Target, a putative toxin-antitoxin system antitoxin component from Rhodobacterales: MLQPIPMTPAAPARPDLTPGESAAAARAVVNLFRLWGLDDAEARACLGGLPARTWARWKTGATGRIDRDLATRLSLFLGIHKALRGLFGTDSERVYGWMRRPNAAFGGRSALAMVTEGQMLDLYRLRHYLDAERAG

Starting nanobody, numbered sequentially along the chain: EVQLAESGGGLVEPGGSLRLSCAASGRISKIYLMGWGRQAPGKQRELVATITLGGYTNYVDSVKGRFTISRDNAKNTVYLQMNSLKPEDTAVYYCNAQPSVDIYNPPDSWGQGTQVTVSS

This is the structural model for those sequences.
Amino acid sequence: MLQPIPMTPAAPARPDLTPGESAAAARAVVNLFRLWGLDDAEARACLGGLPARTWARWKTGATGRIDRDLATRLSLFLGIHKALRGLFGTDSERVYGWMRRPNAAFGGRSALAMVTEGQMLDLYRLRHYLDAERAG
Amino acid sequence: EVQLAESGGGLVEPGGSLRLSCAASGRISKIYLMGWGRQAPGKQRELVATITLGGYTNYVDSVKGRFTISRDNAKNTVYLQMNSLKPEDTAVYYCNAQPSVDIYNPPDSWGQGTQVTVSS
Repeated sequence: MLQPIPMTPAAPARPDLTPGESAAAARAVVNLFRLWGLDDAEARACLGGLPARTWARWKTGATGRIDRDLATRLSLFLGIHKALRGLFGTDSERVYGWMRRPNAAFGGRSALAMVTEGQMLDLYRLRHYLDAERAG
Repeated sequence: EVQLAESGGGLVEPGGSLRLSCAASGRISKIYLMGWGRQAPGKQRELVATITLGGYTNYVDSVKGRFTISRDNAKNTVYLQMNSLKPEDTAVYYCNAQPSVDIYNPPDSWGQGTQVTVSS
């Protein structure tokens, strides 16, 4: 198994989000992280070390400017959620709980533990893993 | 529509305890996420504790180890045991329920609130 892992996304590249779309994505991710059960430190780590004042403002709905790298993280988290909804439908315990279960594909760690380390590559890995699971 | 009815608030001395209850009713079968928020004077309301249908809990740091959230799924009722209360816990406490898990436009499902006052 020495086939190179493609570093380019297989999915079509999305255009850059407008400021309104980025704000909506940030609000959705705030809600998603609450449903996953992340505390503030974990949420900030998932977002690459988002400053505490910025995270606090996001929780009130005041998102401000969102640069391209942060918007990419938001999009990946929303894509992960979409993939889980595709796998488990309206079964909320599976949709959100799957992220917490230990998984041999991640060395016995949960997907949640992996993404809270804050590495962009782990977000792509998780998204790719879930896309493969949906395809069958 | 979900209706939320809180009870159990009151006046208590520092170090004291209170237990809040909230019953959800209406046209619902299961509620995935229930919780408690609080709003102190001049501040925005914020969640302080949540519990999923499966019993997974989360707390803000300021209440960890002092507050315990639990639920009775058969009654659609959530409880908050508040121990070692401090004056900074003074707030109106609101019950929260999320029967839908729509992350883009989550429903604003909050109760009427119950006052908790911690003072000597």

The site is mostly helical. The binder's CDR3 lies against target A28, N31, L32, H81 and Y96, CDR1 reaches L35 and S92, and CDR2 meets E93, R100 and the G37–D39 loop. All structures and binding outcomes are computational predictions, with no measurement behind them. Edits always refer to binder residues.

## Round 1

Y56->E replaces a CDR2 ring resting against target G37 and R100. Predicted affinity is much lower, and no reliable pose emerges. Glutamate could in principle pair with R100, but apparently cannot replace the broad aromatic surface.

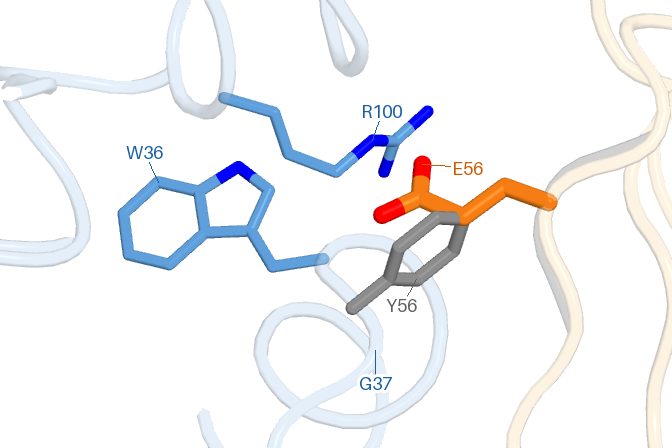
Y56->E overlaid on the earlier pose near target W36, G37 and R100, with the old side chain gray, the new one orange and target residues blue. Only one of the repeated predictions is pictured each time, with dashes for its possible hydrogen bonds; a bond that most other predictions lack is treated as absent in the text.

## Round 2

N58->A removes a CDR2 amide that hydrogen-bonds to the backbone of target G37. The edit is computed to be strongly unfavorable, leaving the placement uncertain. This design may depend on that bond to the loop.

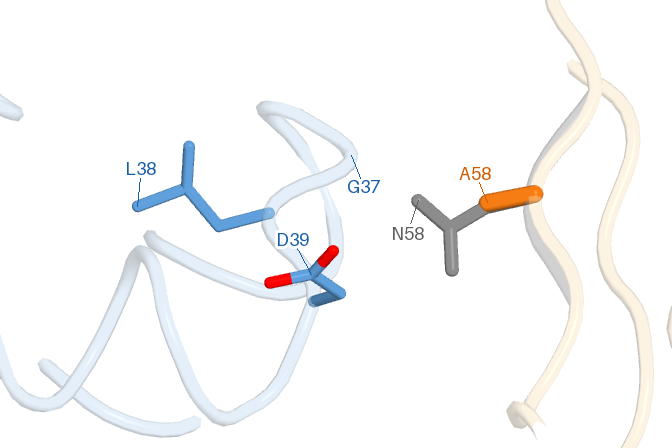
N58->A overlaid on the earlier pose near target G37, L38 and D39.

## Round 3

G54->L/V101->D alters two loops. G54 makes a backbone hydrogen bond to target E93, while V101 lies against target Y96 and bonds to it through the backbone. Predicted affinity is higher, and both edits enter the working design.

L54 packs against E93 in place of the hydrogen bond. D101 keeps the Y96 contacts and adds a salt bridge to target R85. Binder Y32 gains a hydrogen bond to target S92 but leaves L35 and E93. The charge pair is a plausible contributor, though neither edit is tested alone.

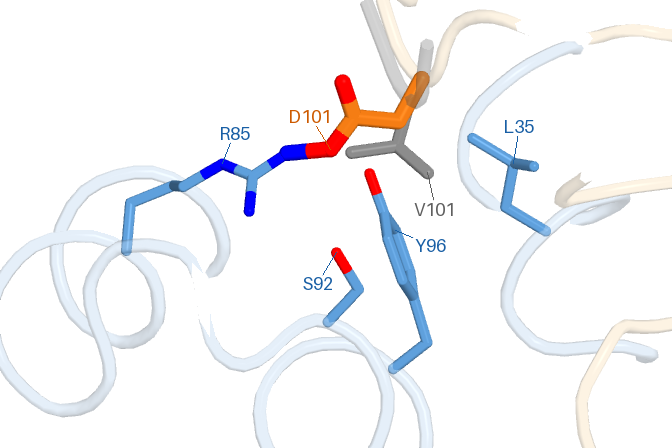
V101->D with target L35, R85, S92 and Y96.

## Round 4

I103->T changes a CDR3 residue nestled among target A28, N31, L32 and H81, with a backbone hydrogen bond to N31. Predicted affinity falls sharply, and the binder has no dependable pose. Smaller and more polar, threonine probably suits this largely nonpolar pocket poorly.

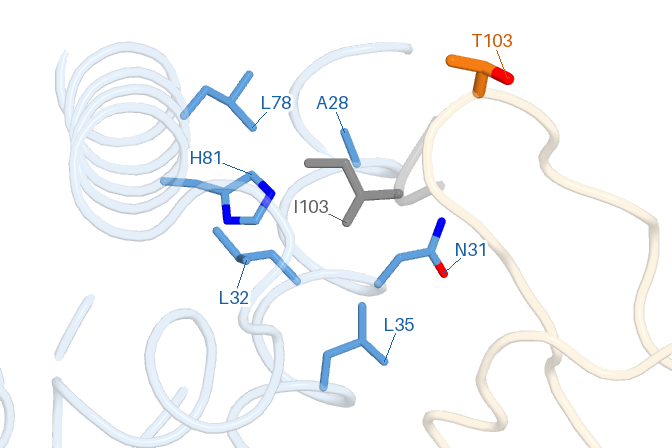
I103->T overlaid on the earlier pose near target A28, N31, L32 and H81.

## Round 5

N58->A is applied to the current design, where the asparagine only grazes target G37, L38 and D39. The change is computed to be highly unfavorable, with no convincing pose. Such faint contacts do not explain the loss.

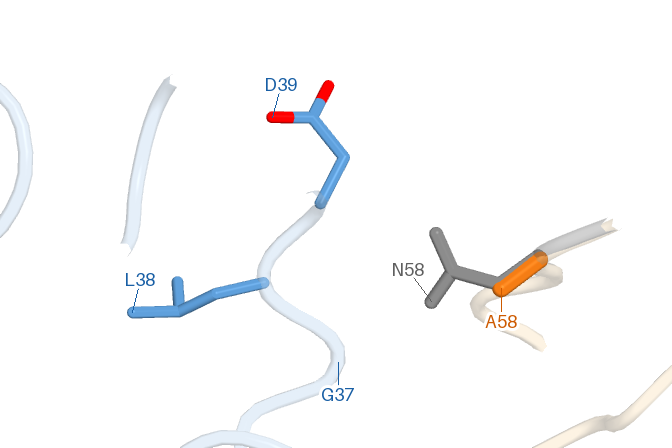
N58->A overlaid on the earlier pose beside target G37, L38 and D39.

## Round 6

I103->V/Y104->R edits the isoleucine in the target's A28/N31/L32/H81 pocket and the neighboring tyrosine, which touches target A28. Predicted affinity is far lower, and no pose can be trusted. Valine may underfill the pocket, or arginine may be ill suited beside A28; the effects cannot be separated.

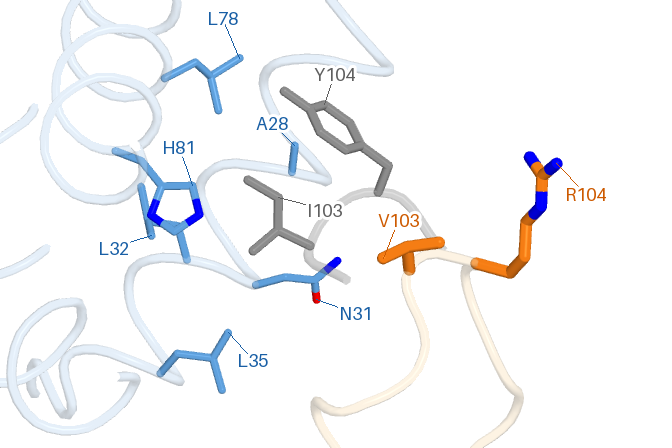
I103->V/Y104->R overlaid on the earlier pose near target A28, N31, L32 and H81.

## Round 7

L33->Q puts an amide in place of a CDR1 leucine lying against target R34. Computed affinity drops steeply, and the complex is not reliably placed. Leucine may offer a nonpolar surface to the arginine's aliphatic stem that glutamine cannot match.

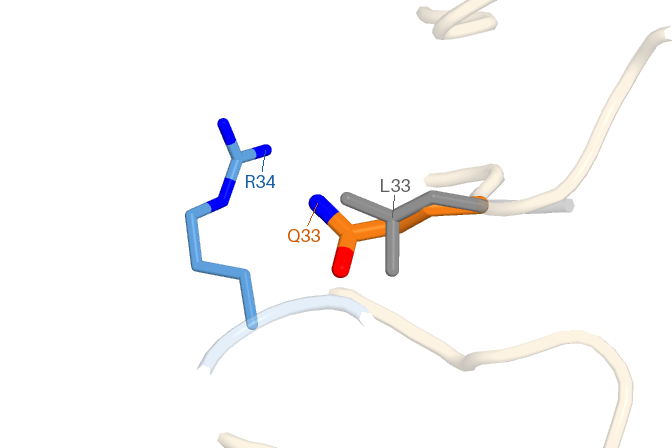
L33->Q overlaid on the earlier pose beside target R34.

## Round 8

Y32->M exchanges a CDR1 tyrosine that touches and hydrogen-bonds to target S92. The edit is computed to be favorable and joins the working design. Methionine gives up the bond but contacts both S92 and target Y96, suggesting that flexible nonpolar packing is worth more here than the hydroxyl.

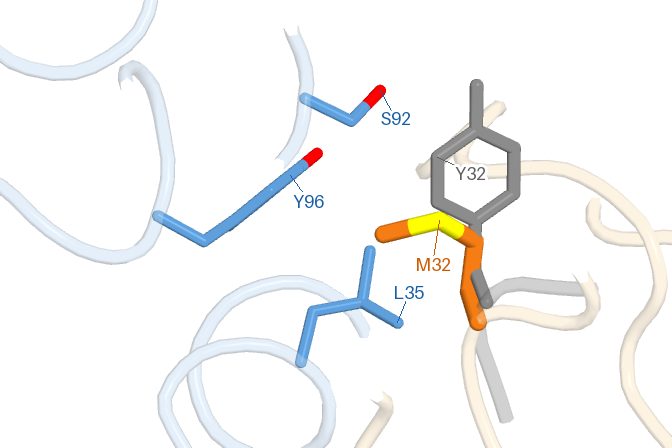
Y32->M with target L35, S92 and Y96.

## Round 9

N105->S shortens a CDR3 residue with no persistent target contact. Predicted affinity is much lower. The binder shifts, S105 only brushes target N31, and binder P106 loses its packing there. The asparagine may help shape the loop.

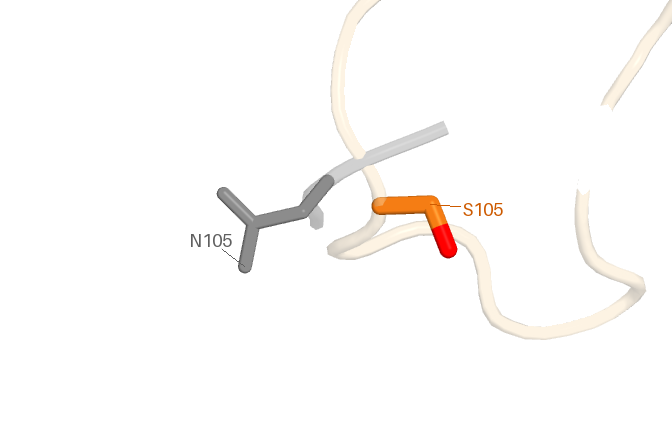
N105->S, with no target residue close enough to be drawn.

## Round 10

N58->S/I103->T changes two contact points. N58 now hydrogen-bonds to the backbone of target G37, L38 and D39, and I103 occupies its pocket beside target L32 and H81. The pair is computed to be very unfavorable and yields no credible pose. Threonine alone was damaging in round 4, so the serine's share is unknown.

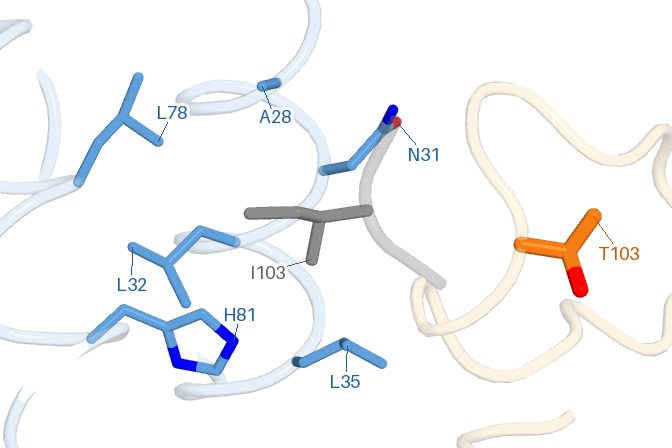
I103->T overlaid on the earlier pose near target A28, N31, L32 and H81.

## Round 11

L53->I swaps isomers at a CDR2 position that just reaches target E93. Predicted affinity is markedly lower. The pose moves, and I53 makes no lasting contact. Branching next to the backbone might disturb the loop, since so slight a lost contact explains little.

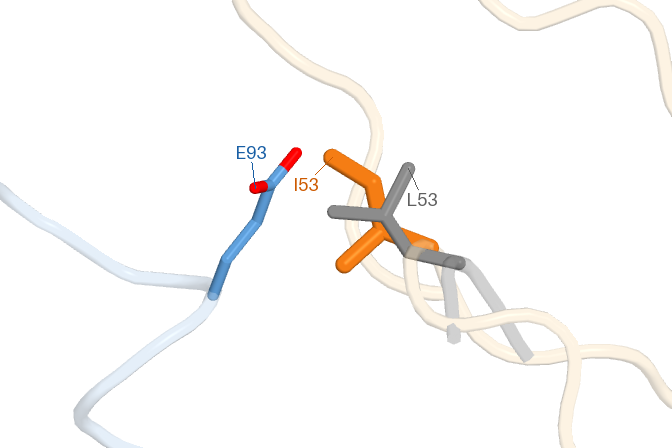
L53->I with target E93.

## Round 12

L53->G removes the same side chain, with its light touch on target E93. Predicted affinity is about unchanged, and the working design keeps leucine. Glycine makes no steady contact, while binder I31 takes over from M32 against target S92 and Y96. The leucine side chain seems to contribute little.

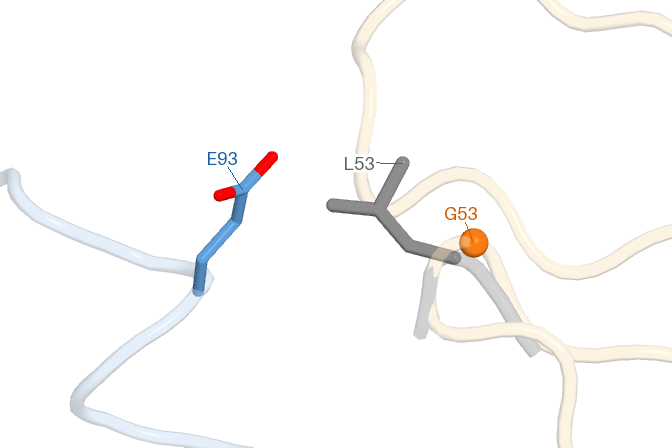
L53->G with target E93.

## Round 13

D101->G deletes the carboxylate paired with target R85, at a residue that also hydrogen-bonds to target S92 and Y96 and packs against the latter. This is computed to be strongly unfavorable, with no well-defined pose. Losing these contacts is the likely cause, perhaps compounded by a looser CDR3.

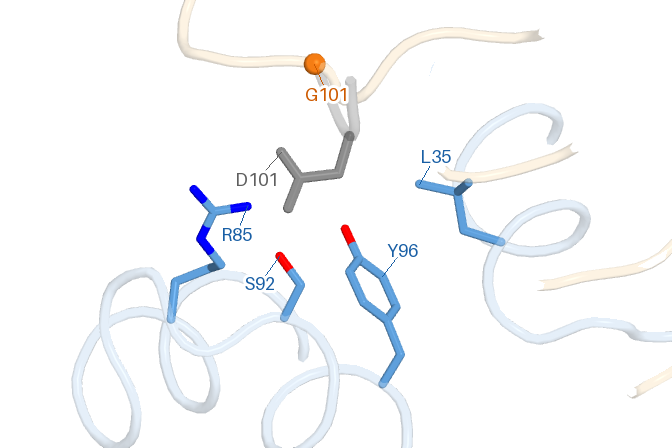
D101->G overlaid on the earlier pose near target R85, S92 and Y96.

## Round 14

L53->K places a positive charge where leucine skims target E93. Predicted affinity rises, and the edit is carried forward. Lysine packs along E93 and forms a salt bridge with it, so charge complementarity probably accounts for the gain. Binder M32 also reaches E93 and Y56 regains target G37, while N58 loses its bond to G37 and its packing on target D39.

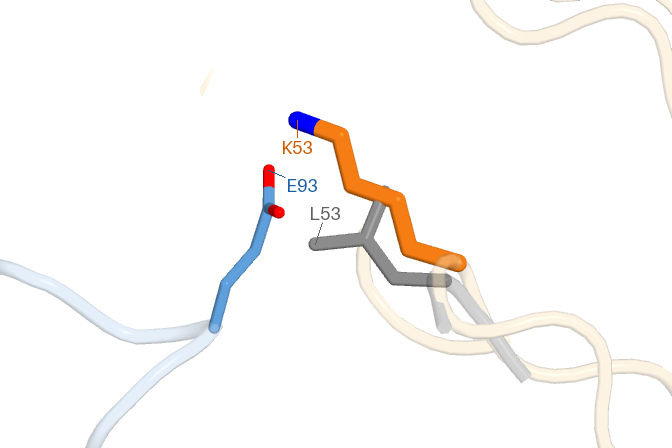
L53->K with target E93.

## Round 15

D102->W/I103->L changes an aspartate without steady target contact and the pocket isoleucine, which now also touches target Y96. Predicted affinity is far lower.

W102 finds no stable partner, and L103 keeps the pocket contacts except Y96. Binder D101 loses its salt bridge to target R85, and M32 leaves target S92 and E93. New hydrogen bonds from binder S100 apparently do not compensate. Either edit could be responsible.

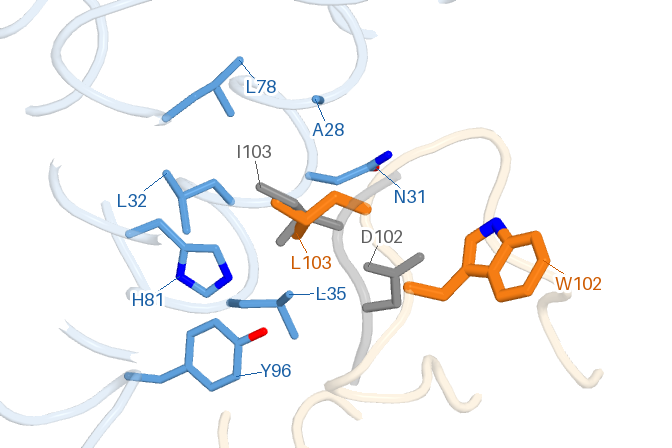
D102->W/I103->L with target A28, N31, L32, H81 and Y96.

## Round 16

N58->A now removes a hydrogen bond to the backbone of target L38. The edit is computed to be roughly neutral and is not kept. A58 rests against target D39 and binder K64 forms a salt bridge with it, while Y56 loses target G37. The contrast with rounds 2 and 5 suggests that the need for asparagine depends on the rest of the interface.

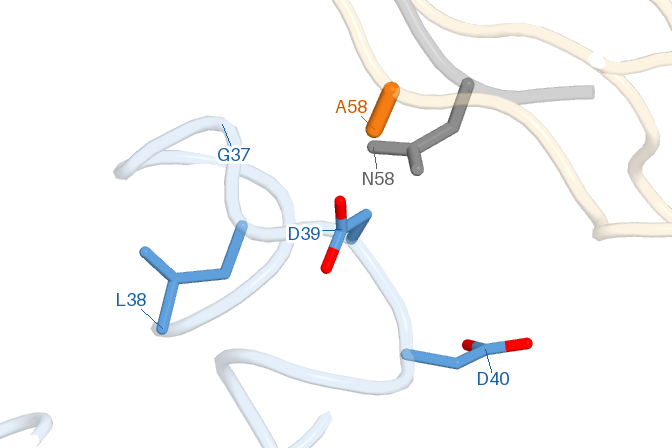
N58->A with target G37, L38, D39 and D40.

## The resulting design

The best design comes from round 14 and carries Y32->M/L53->K/G54->L/V101->D. Its interface is confidently modelled, and its predicted affinity is much higher than that of the starting nanobody.

Final sequence: EVQLAESGGGLVEPGGSLRLSCAASGRISKIMLMGWGRQAPGKQRELVATITKLGYTNYVDSVKGRFTISRDNAKNTVYLQMNSLKPEDTAVYYCNAQPSDDIYNPPDSWGQGTQVTVSS

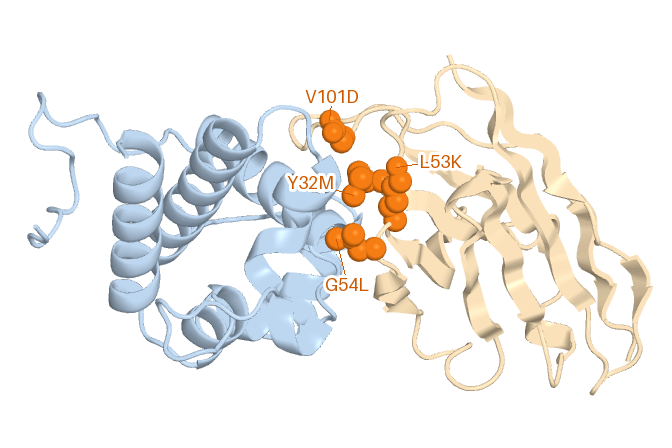
The final complex, with the target pale blue, the binder pale orange and side chains that differ from the start as orange spheres.

The predictions favor a nonpolar anchor combined with matched charges. Binder position 103 is best left as isoleucine, filling the target's A28/N31/L32/H81 pocket; every variant changing it fares worse, though only threonine is tested alone. Aspartate at 101 suits target R85, S92 and Y96, and lysine at 53 complements target E93, where binder L54 also packs.

Around these, the models prefer methionine at 32 against target S92 and Y96, leucine at 33 against target R34, and tyrosine at 56 over target G37 and R100. Asparagine is the safer choice at 58, although alanine is tolerated in the final background. They disfavor glutamine at 33, glutamate at 56, glycine at 101 and threonine at 103. Isoleucine at 53 and serine at 105 are also best avoided: even conservative edits at positions with little target contact can shift the modelled pose.